The starting design was a nanobody modelled against a bacterial methylated-DNA--protein-cysteine methyltransferase, a DNA repair protein. All structures and binding effects here were predicted by computer and should not be taken for experimental results.

Target: MTAMLRLTFACPLGDLLLIATDTHLTGAFFTGQKTIPANAHQLRTGADAALLLEAQAQFEAYFAGRLQVFDLPMAPAGTPFQHDVWRQLCAIPFGERCTYGQITARLGLAREHARAVGTAVGRNPISIAIPCHRVVGADGSLTGYAGGLPRKAALLRLEGHPAQVGARLPMPADPRQAALALAPA

Starting nanobody: QVQLQESGGGLVQAGGSLRLSCAASGRTISNYAMGWFRQAPGKEREFVATITARGGKAYYTDSVKGRFTISRDNAKNTVYLQMNSLKPDDTAVYYCAADALGLLWRGHEGGNDYWGQGTQVTVSS

Here is the predicted structure of the unmutated complex.
């Protein structure tokens, strides 16, 4: 059994709780998130653990605008389906975004699976480094975020989007819809 | 697509050393997280070491810390595992793995994980 350690540090959006083994980051949670593991407060503090200190430094650099791509060994706990979803999230570049439907399609799934995909997105145990904040509704709505919509909007603004709680982001036109509109009569 | 080929395995006496190589082709691996996993007979594949994609930070499972060193040579598109002070418990097939997204958290199938064919390391008493 691999021992897990925790480290909490302040960031501009509140405190972040990091959880790691000696080799992989397994969690990053904003204080008060419902998805924090039940045993998290019982973990030993790893204030001198090299991986946790490196993870903290990268999160701090991200908030300072100095880092766009996290470079950490990560092992989020989850089902094979959740892992597939989270890998798709990691493929969304800084400054870009995807819809839940686009993630569903990238997984090769029919659109009726979009609700299951959305649930898996919301279960992401490593905030920001697995960028679930980059997933929005087809209409540009922010929909939800485990850390709360104000934090999702702030993360999107840090990444260059005009995000506000209650407002819709501009969304690119669907090229297939445009092609269908040009079809001859 | 990345193709990975391990080499450098073999039979060695306990206390000896081996250097495994993992040559990549198809794409450069300079921005890939790279790792080594091993599988002993009748056991599940287990994590050994990883080197991060950009910062070159290395992390090791406890049983190999201080004895094994992972490194990369981006000019040769190759990753190495230097194994010193080998023990019979290190006997396994060693696999190289690469991930373009920096996510080497599973020792088996995954969408973006690339795996080599493996190289046998046998450590005799």
């Amino acid at each position: 059994m691999t021992a897990m350690l925790r480290l909490t540090f302040a960031c501009p959006l509140g405190d972040l709780l990091l959880i790691a083994t000696d080799t992989h980051l397994t969690g990053a949670f904003f204080t008060g998130q419902k998805t924090i593991p039940a045993n998290a407060h019982q973990l030993r503090t790893g204030a001198d653990a090299a991986l946790l200190l490196e993870a903290q430094a990268q999160f701090e650099a991200y908030f300072a605008g100095r880092l766009q791509v996290f470079d950490l060994p990560m092992a989020p706990a989850g089902t094979p389906f959740q892992h597939d979803v989270w890998r798709q999230l990691c493929a969304i570049p800084f400054g870009e975004r995807c819809t839940y439907g686009q993630i569903t399609a990238r997984l090769g799934l029919a659109r009726e699976h979009a609700r299951a995909v959305g649930t898996a997105v919301g279960r992401n145990p490593i905030s920001i480094a697995i960028p679930c904040h980059r997933v929005v509704g087809a209409d540009g709505s922010l929909t939800g975020y485990a850390g709360g919509l104000p934090r999702k909007a702030a993360l999107l603004r840090l990444e260059g989007h005009p995000a506000q709680v209650g407002a819709r982001l501009p969304m690119p036109a669907d090229p297939r819809q445009a092609a269908l509109a040009l079809a001859p009569a | 697509q990345v193709q990975l080929q391990e080499s450098g395995g073999g039979l060695v006496q306990a206390g000896g050393s081996l250097r495994l190589s993992c040559a990549a082709s198809g794409r450069t691996i300079s921005n890939y997280a790279m790792g080594w996993f091993r599988q002993a007979p009748g056991k599940e594949r287990e994590f050994v070491a990883t080197i991060t994609a950009r910062g070159g930070k290395a992390y090791y499972t406890d049983s190999v810390k201080g004895r094994f060193t992972i490194s990369r040579d981006n000019a040769k598109n190759t990753v190495y595992l230097q194994m010193n002070s080998l023990k019979p418990d290190d006997t396994a097939v060693y696999y190289c793995a690469a991930d373009a997204l920096g996510l080497l958290w599973r020792g088996h199938e995954g969408g973006n994980d690339y795996w080599g064919q493996g190289t046998q390391v046998t450590v005799s008493s």

Residues are numbered sequentially along each chain, not by an antibody scheme. The nanobody's CDR2 loop gathered around target Asp71, with hydrogen bonds from Thr52 and the backbone of residues 53 to 55. CDR3 laid hydrophobic side chains over the surface around target Met74, while its Asp99 and Asp113 formed salt bridges with target Arg87. From the framework, Phe47 rested on target Thr23 and His24, and Lys65 paired with target Asp22.

Each design was made by mutating the incumbent, the best nanobody so far, and was compared with it.

## Design 1: R54V

In CDR2, Arg54 lay against target Val69 and Asp71. With R54V, predicted binding deteriorated sharply, so the starting design remained the incumbent. Valine kept the backbone hydrogen bond and packing with Asp71 but missed Val69. That small difference hardly explains the penalty; removing a positive charge near an aspartate may have contributed.

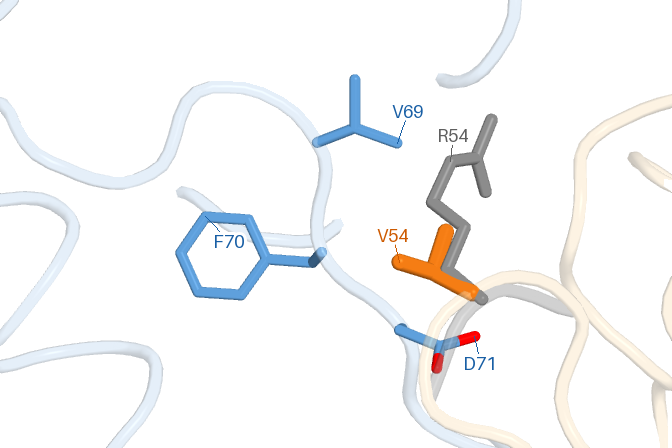
R54V beside target Val69, Phe70 and Asp71, with the old side chain gray, the new one orange and target residues blue. These views use one predicted model apiece and draw its polar contacts as dashes; the text follows the consensus of the predictions, so the two can differ.

## Design 2: T52S/R54S/D99S

Serines replaced Thr52 and Arg54, both partners of target Asp71, and Asp99, which paired with target Arg87. What followed for modelled binding was severe impairment, and the design was dropped. No reliable pose emerged. Losing Arg54 may have been enough, given design 1.

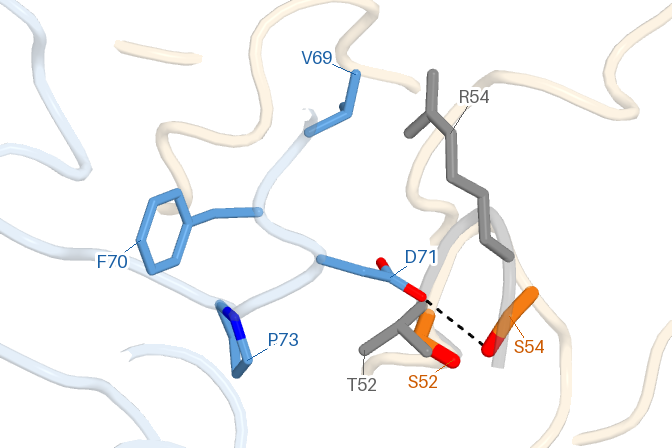
R54S and T52S near target Val69, Asp71 and Pro73.

## Design 3: W105T

Trp105 in CDR3 covered target Met74, Ala75, Pro76, His83 and Arg87. For W105T, the computed call was worse, and tryptophan stayed. Threonine only grazed His83, probably being too small to cover this largely nonpolar patch.

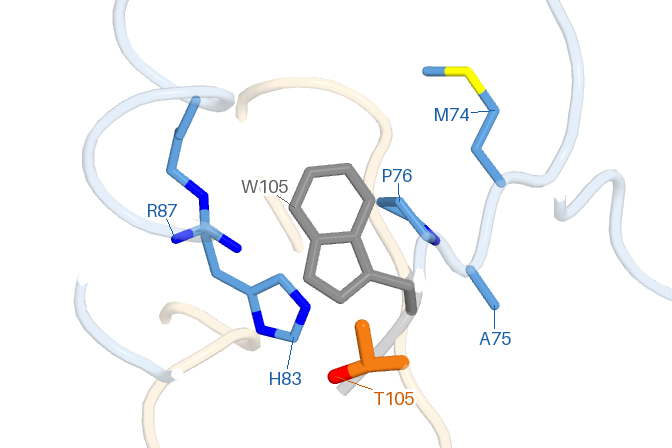
W105T with target Met74, Ala75, Pro76, His83 and Arg87.

## Design 4: A53F/Y59M/L103S

Ala53 bonded to target Asp71 through its backbone, Tyr59 sat against target Thr23, Leu51 and Pro73, and Leu103 touched target Met74 and Cys90. The predicted change in binding was a large decrease, and the incumbent stood. The nanobody could not be placed with confidence, leaving the responsible mutation unknown.

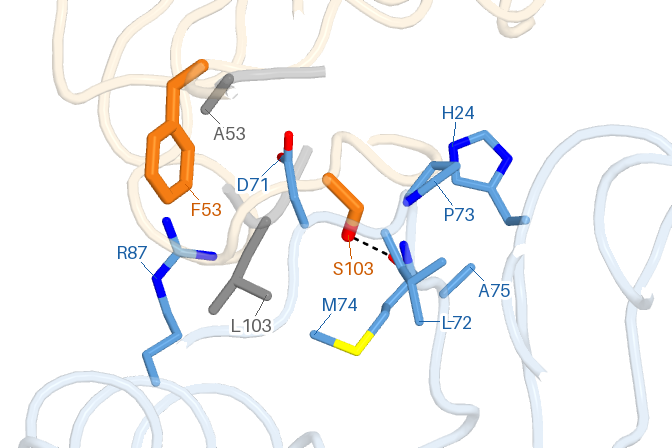
L103S and A53F near target Asp71, Met74 and Arg87.

## Design 5: T50R/R54W/L103I

Thr50 in CDR2 only brushed target Pro73, while Arg54 and Leu103 had their starting contacts. Relative to the incumbent, predicted binding deteriorated greatly, and nothing was kept. The pose was again uncertain. Two bulkier residues may have crowded CDR2, and Arg54 was lost once more.

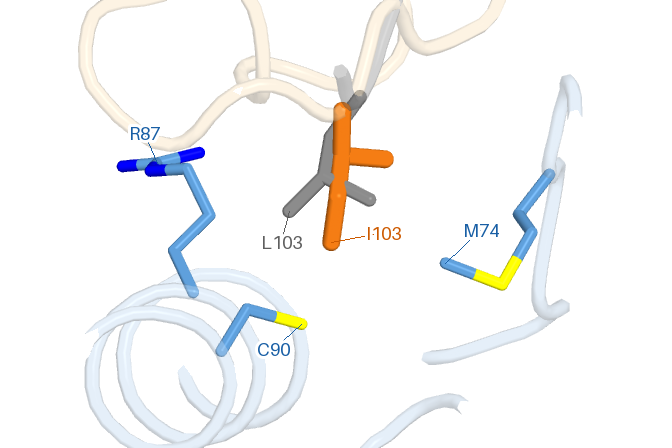
L103I beside target Met74, Arg87 and Cys90.

## Design 6: G55R/A100R/L103E

Gly55 offered target Asp71 only a backbone hydrogen bond, Ala100 in CDR3 had no stable partner, and Leu103 leaned on target Met74 and Cys90. Modelled binding was enhanced, making this the new incumbent.

Arg55 kept the backbone bond, formed a salt bridge with target Glu54 and packed against target Gln58. Arg100 found no lasting contact, Glu103 retained only Met74, and binder Thr50 settled onto target Pro73. The new charge pair is a plausible source of the gain, although it was not isolated.

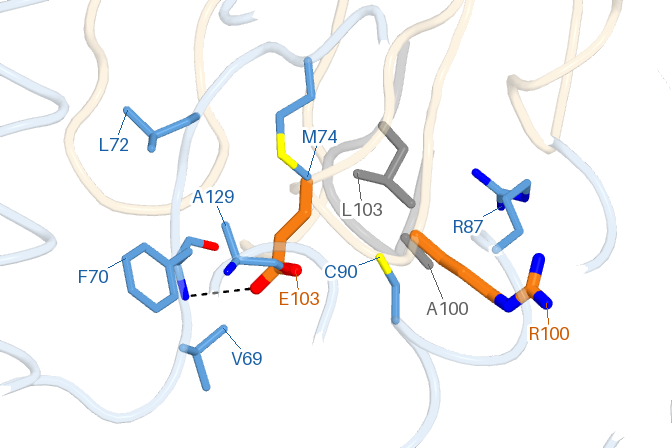
L103E and A100R near target Met74, Arg87 and Cys90, with the old binder laid onto the new pose.

## Design 7: A53Y/R55K/E103Y

These mutations replaced Ala53 beside target Asp71, Arg55 opposite target Glu54, and Glu103 on target Met74. The computed call was worse, so design 6 stayed.

The pose shifted. Tyr53 kept the backbone bond and Lys55 the salt bridge. Tyr103 left Met74 for target Pro76, His83 and Arg87, hydrogen bonding to the latter two. These added contacts do not explain the decline, but show that a busier interface need not be favored.

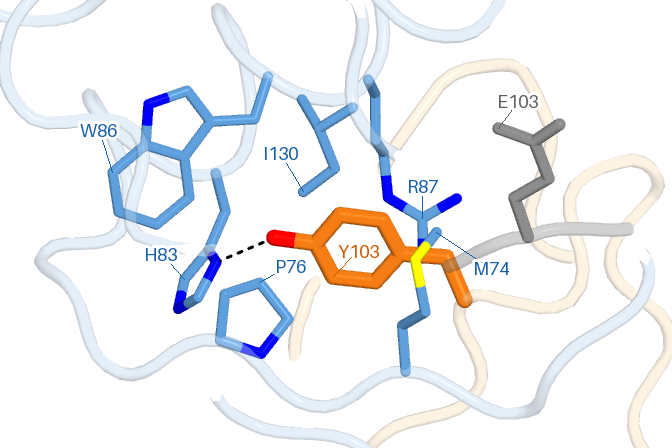
E103Y near target Met74, Pro76, His83 and Arg87, with the old binder laid onto the new pose.

## Design 8: L101D

Leu101 in CDR3 rested on target Arg87 and Ala91. L101D brought a decrease in predicted binding and was set aside. Aspartate touched target Cys90 without forming a salt bridge to Arg87, and binder Thr50 lost its packing on target Pro73. In this background, giving up nonpolar contact for an unpaired charge was apparently a poor trade.

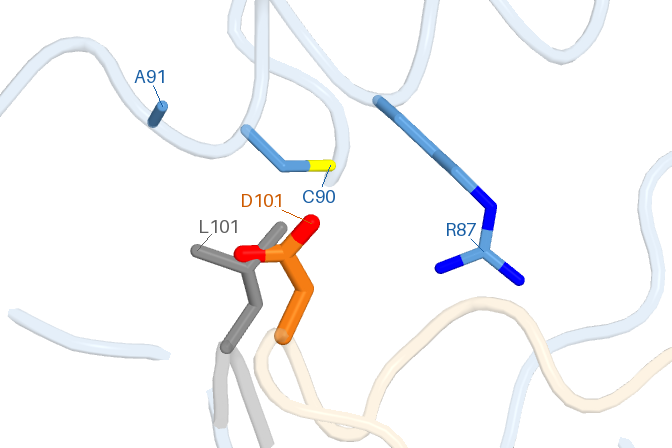
L101D with target Arg87, Cys90 and Ala91.

## Design 9: E103F

Glu103 packed only against target Met74. With E103F, predicted binding improved, and this design became the incumbent. The ring nestled among target Met74, Pro76, Arg87, Cys90 and Ile130, while binder Leu101 also reached Cys90. This single mutation suggests that the mostly hydrophobic hollow suits a nonpolar ring better than a carboxylate.

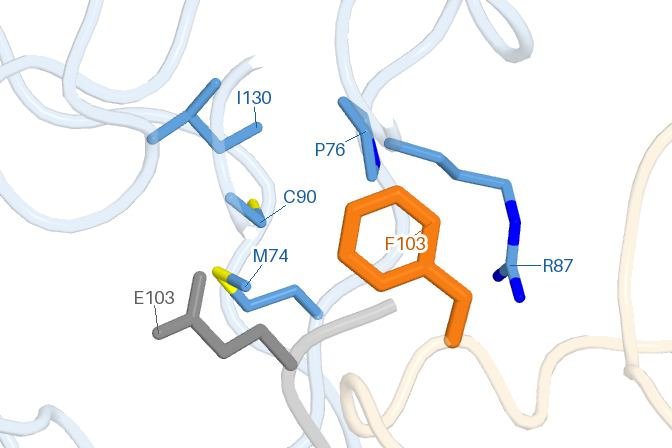
E103F among target Met74, Pro76, Arg87, Cys90 and Ile130, with the old binder laid onto the new pose.

## Design 10: Y59F/D99Y/R100F

Tyr59 lay on target Thr23, Leu51 and Pro73, Asp99 paired with target Arg87, and Arg100 skimmed target Pro184. Modelled binding was heavily impaired, and the design was discarded.

Phe59 kept those contacts and added target Ala50 and Glu54, Tyr99 met target His24, and Phe100 had no steady partner. The salt bridges from binder positions 99 and 65 disappeared, and Phe103 lost target Met74. Those losses probably outweighed the extra packing.

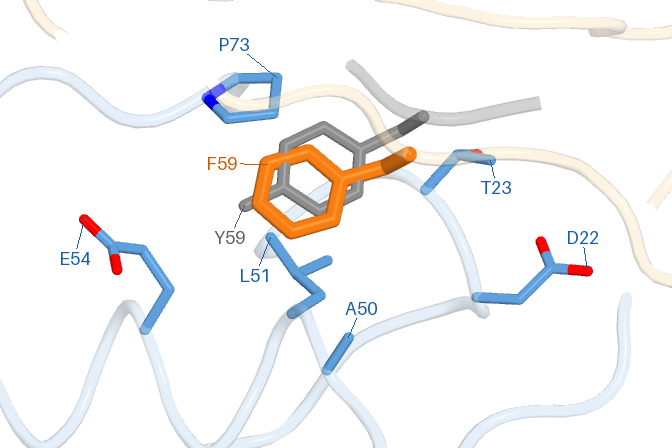
Y59F with target Thr23, Ala50, Leu51, Glu54 and Pro73.

## Design 11: R55G/R100A/L101D

Arg55 engaged target Glu54, Gln58 and Asp71, Arg100 grazed target Pro184, and Leu101 touched target Arg87 and Cys90. The computed call was worse, leaving design 9 in place. Gly55 kept only its backbone bond, Ala100 had no stable contact, and Asp101 retained just Cys90. Losing the Glu54 salt bridge plausibly hurt, but L101D had already been unfavorable alone.

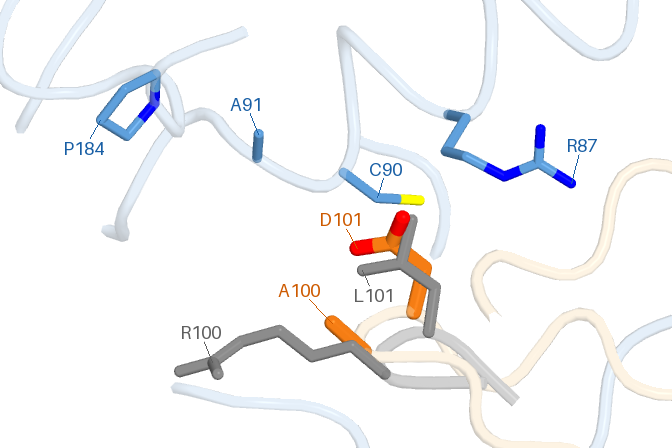
L101D and R100A with target Arg87, Cys90, Ala91 and Pro184.

## Design 12: A53S/R100A/E109Y

Ala53 held its backbone bond to target Asp71, Arg100 was marginally in contact, and Glu109 in CDR3 had no regular partner. The predicted change in binding was a decrease, so none was adopted. Ser53 added a hydrogen bond to Asp71, Ala100 stayed clear, and Tyr109 brushed target Arg87. The contacts offer no clear explanation.

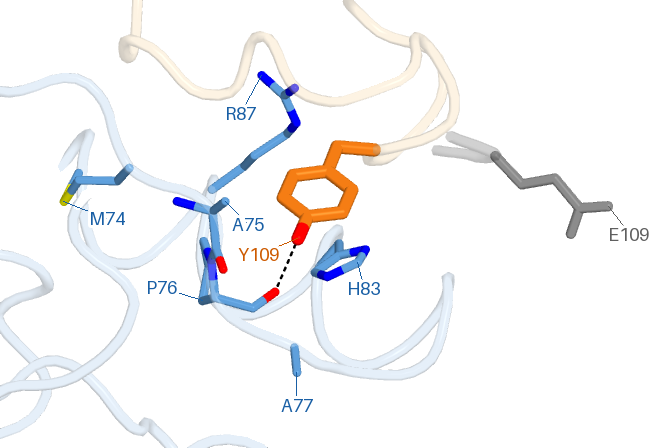
E109Y near target Pro76, His83 and Arg87, with the old binder laid onto the new pose.

## Design 13: E109D/G110Y/G111F

In this stretch of CDR3, Glu109 lacked a steady contact, Gly110 skimmed target Asp84, and Gly111 bonded through its backbone to target Arg87. Predicted binding persisted essentially unchanged, and the incumbent was retained. Asp109 stayed free, Tyr110 rested on target Pro80, and Phe111 kept the backbone bond. These side chains seemed peripheral to the interface.

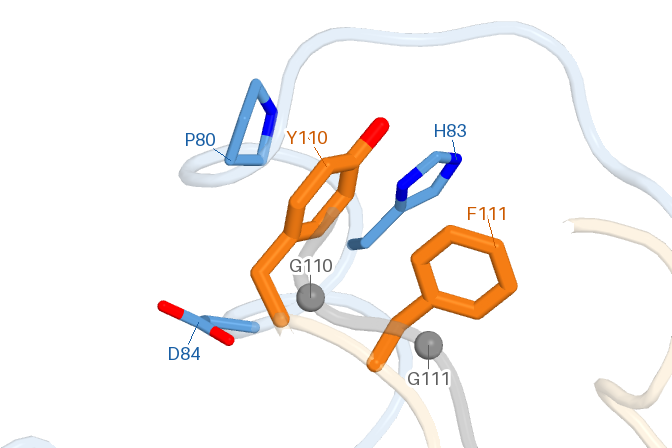
G111F and G110Y near target Pro80, His83 and Asp84.

## Design 14: T52Y/K57R/Y59V

Within CDR2, Thr52 hydrogen bonded to target Asp71, Lys57 lay along target Glu54, and Tyr59 covered target Thr23, Leu51 and Pro73. Severe impairment of modelled binding followed, and the design was dropped. No trustworthy pose was found. Crowding at position 52 or lost coverage at 59 could each have contributed.

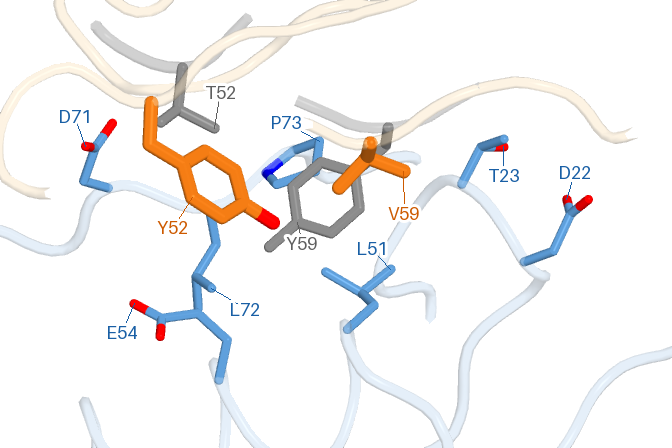
T52Y and Y59V near target Thr23, Leu51, Asp71 and Pro73.

## Design 15: R27F/K57R/Y59L

Arg27 in CDR1 just reached target Ala185, while Lys57 and Tyr59 sat as before. The computed call was far worse, and design 9 stayed.

Phe27 had no stable contact, and Arg57 gained a salt bridge with target Glu54. However, Leu59 held only target Pro73, and binder Lys65 lost its pairing with target Asp22. Weakening this edge of the interface probably cost more than the new salt bridge returned.

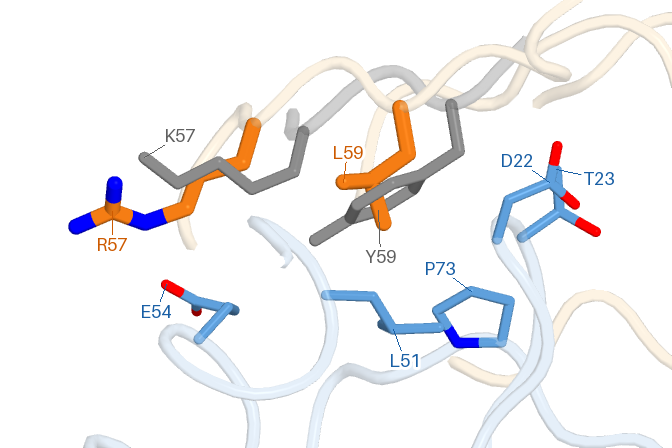
Y59L and K57R with target Asp22, Thr23, Leu51, Glu54 and Pro73.

## Design 16: R55K

Arg55 paired with target Glu54, packed on target Gln58 and Asp71, and bonded to Asp71 through its backbone. R55K made no appreciable change to predicted binding, so arginine remained. Lysine lost the packing but preserved the salt bridge and backbone bond, suggesting that the positive charge mattered more than its shape.

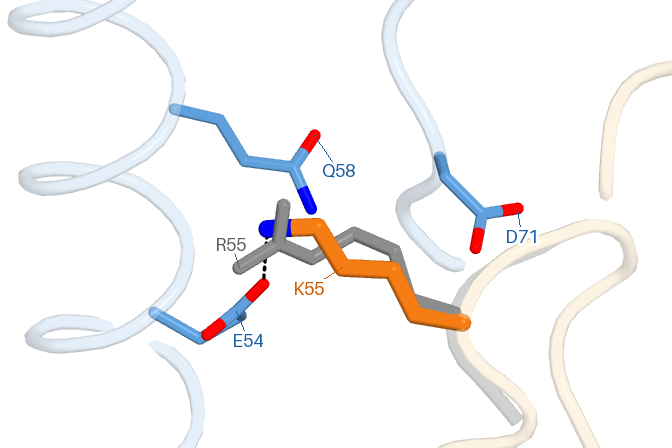
R55K beside target Glu54, Gln58 and Asp71.

## Design 17: G102V/L104S/W105Y

In CDR3, Gly102 and Leu104 made backbone hydrogen bonds to target Met74 and His24 respectively, and Trp105 now lay on target His24 and Ala75. Predicted binding deteriorated sharply, and the incumbent stood.

Val102 kept its bond and added packing on target Leu72 and Pro73. Ser104 bonded to Met74 instead of His24, Tyr105 lost steady contact, and binder Phe103 came off Met74. The mutations together seem to have unsettled the loop's hydrophobic packing.

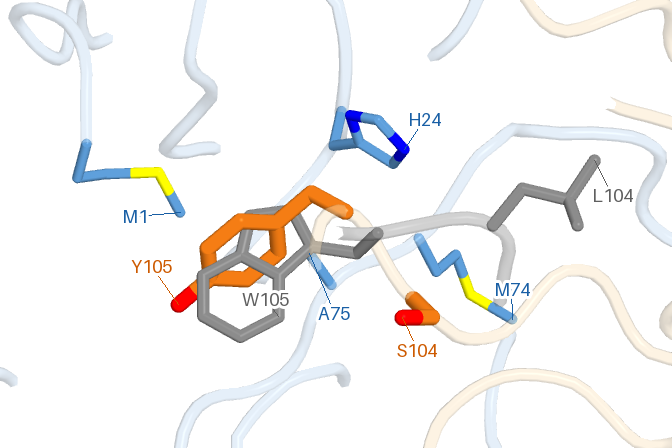
W105Y and L104S near target His24, Met74 and Ala75.

## Design 18: A53K/L101D/W105F

Ala53 bonded through its backbone to target Asp71, Leu101 touched target Arg87 and Cys90, and Trp105 rested on target His24 and Ala75. Modelled binding was enhanced, and this design became the incumbent.

Lys53 kept the backbone bond and added packing on Asp71, while binder Thr52 traded its hydrogen bond there for packing and binder Arg54 kept only its backbone bond. Asp101 touched Cys90, and Phe105 extended the old contacts to target His83. Since L101D alone had been unfavorable, A53K or W105F may have compensated, or the background may have changed its effect.

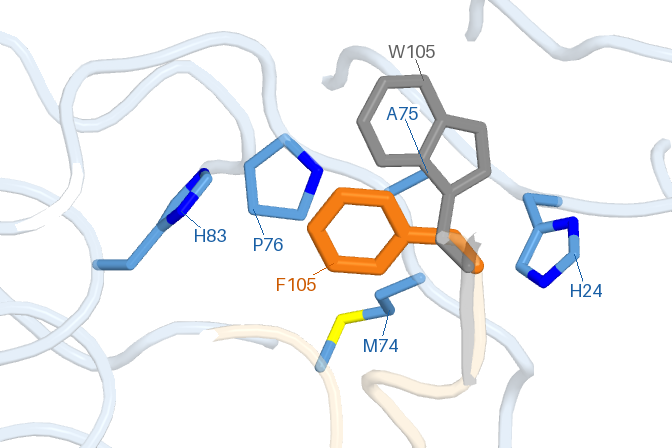
W105F with target His24, Met74, Ala75, Pro76 and His83.

## What the predictions favor

Design 18 was the best overall, with a confidently modelled interface and predicted binding far better than at the start. It carried A53K/G55R/A100R/L101D/L103F/W105F.

Final nanobody: QVQLQESGGGLVQAGGSLRLSCAASGRTISNYAMGWFRQAPGKEREFVATITKRRGKAYYTDSVKGRFTISRDNAKNTVYLQMNSLKPDDTAVYYCAADRDGFLFRGHEGGNDYWGQGTQVTVSS

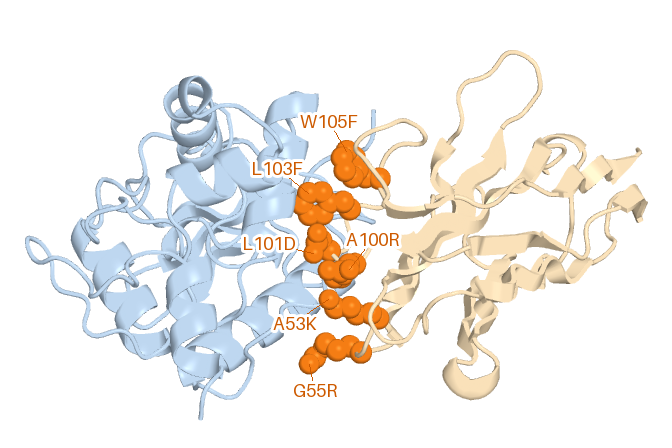
The final complex, with the target pale blue, the binder pale orange and side chains that differ from the start as orange spheres.

In CDR2, the predictions favor backbone hydrogen bonds from positions 53 to 55 to target Asp71, arginine at 54, and arginine or lysine at 55 facing target Glu54. They also favor keeping Tyr59 over target Thr23, Leu51 and Pro73, though it was only ever replaced alongside other residues.

In CDR3, they favor phenylalanine at 103, in the hollow between target Met74 and Ile130, and tryptophan or phenylalanine at 105, near target Ala75. Every improved design also kept binder Asp99 and Asp113, the partners of target Arg87, and Lys65, the partner of target Asp22.

The changes to avoid are replacing Arg54, putting a small polar residue at 105, and making mutations that pull Phe103 off target Met74. Aromatic bulk at 110 and 111 brought no predicted gain, and Asp101 was favored only in combination, so its presence in the final design does not recommend it alone.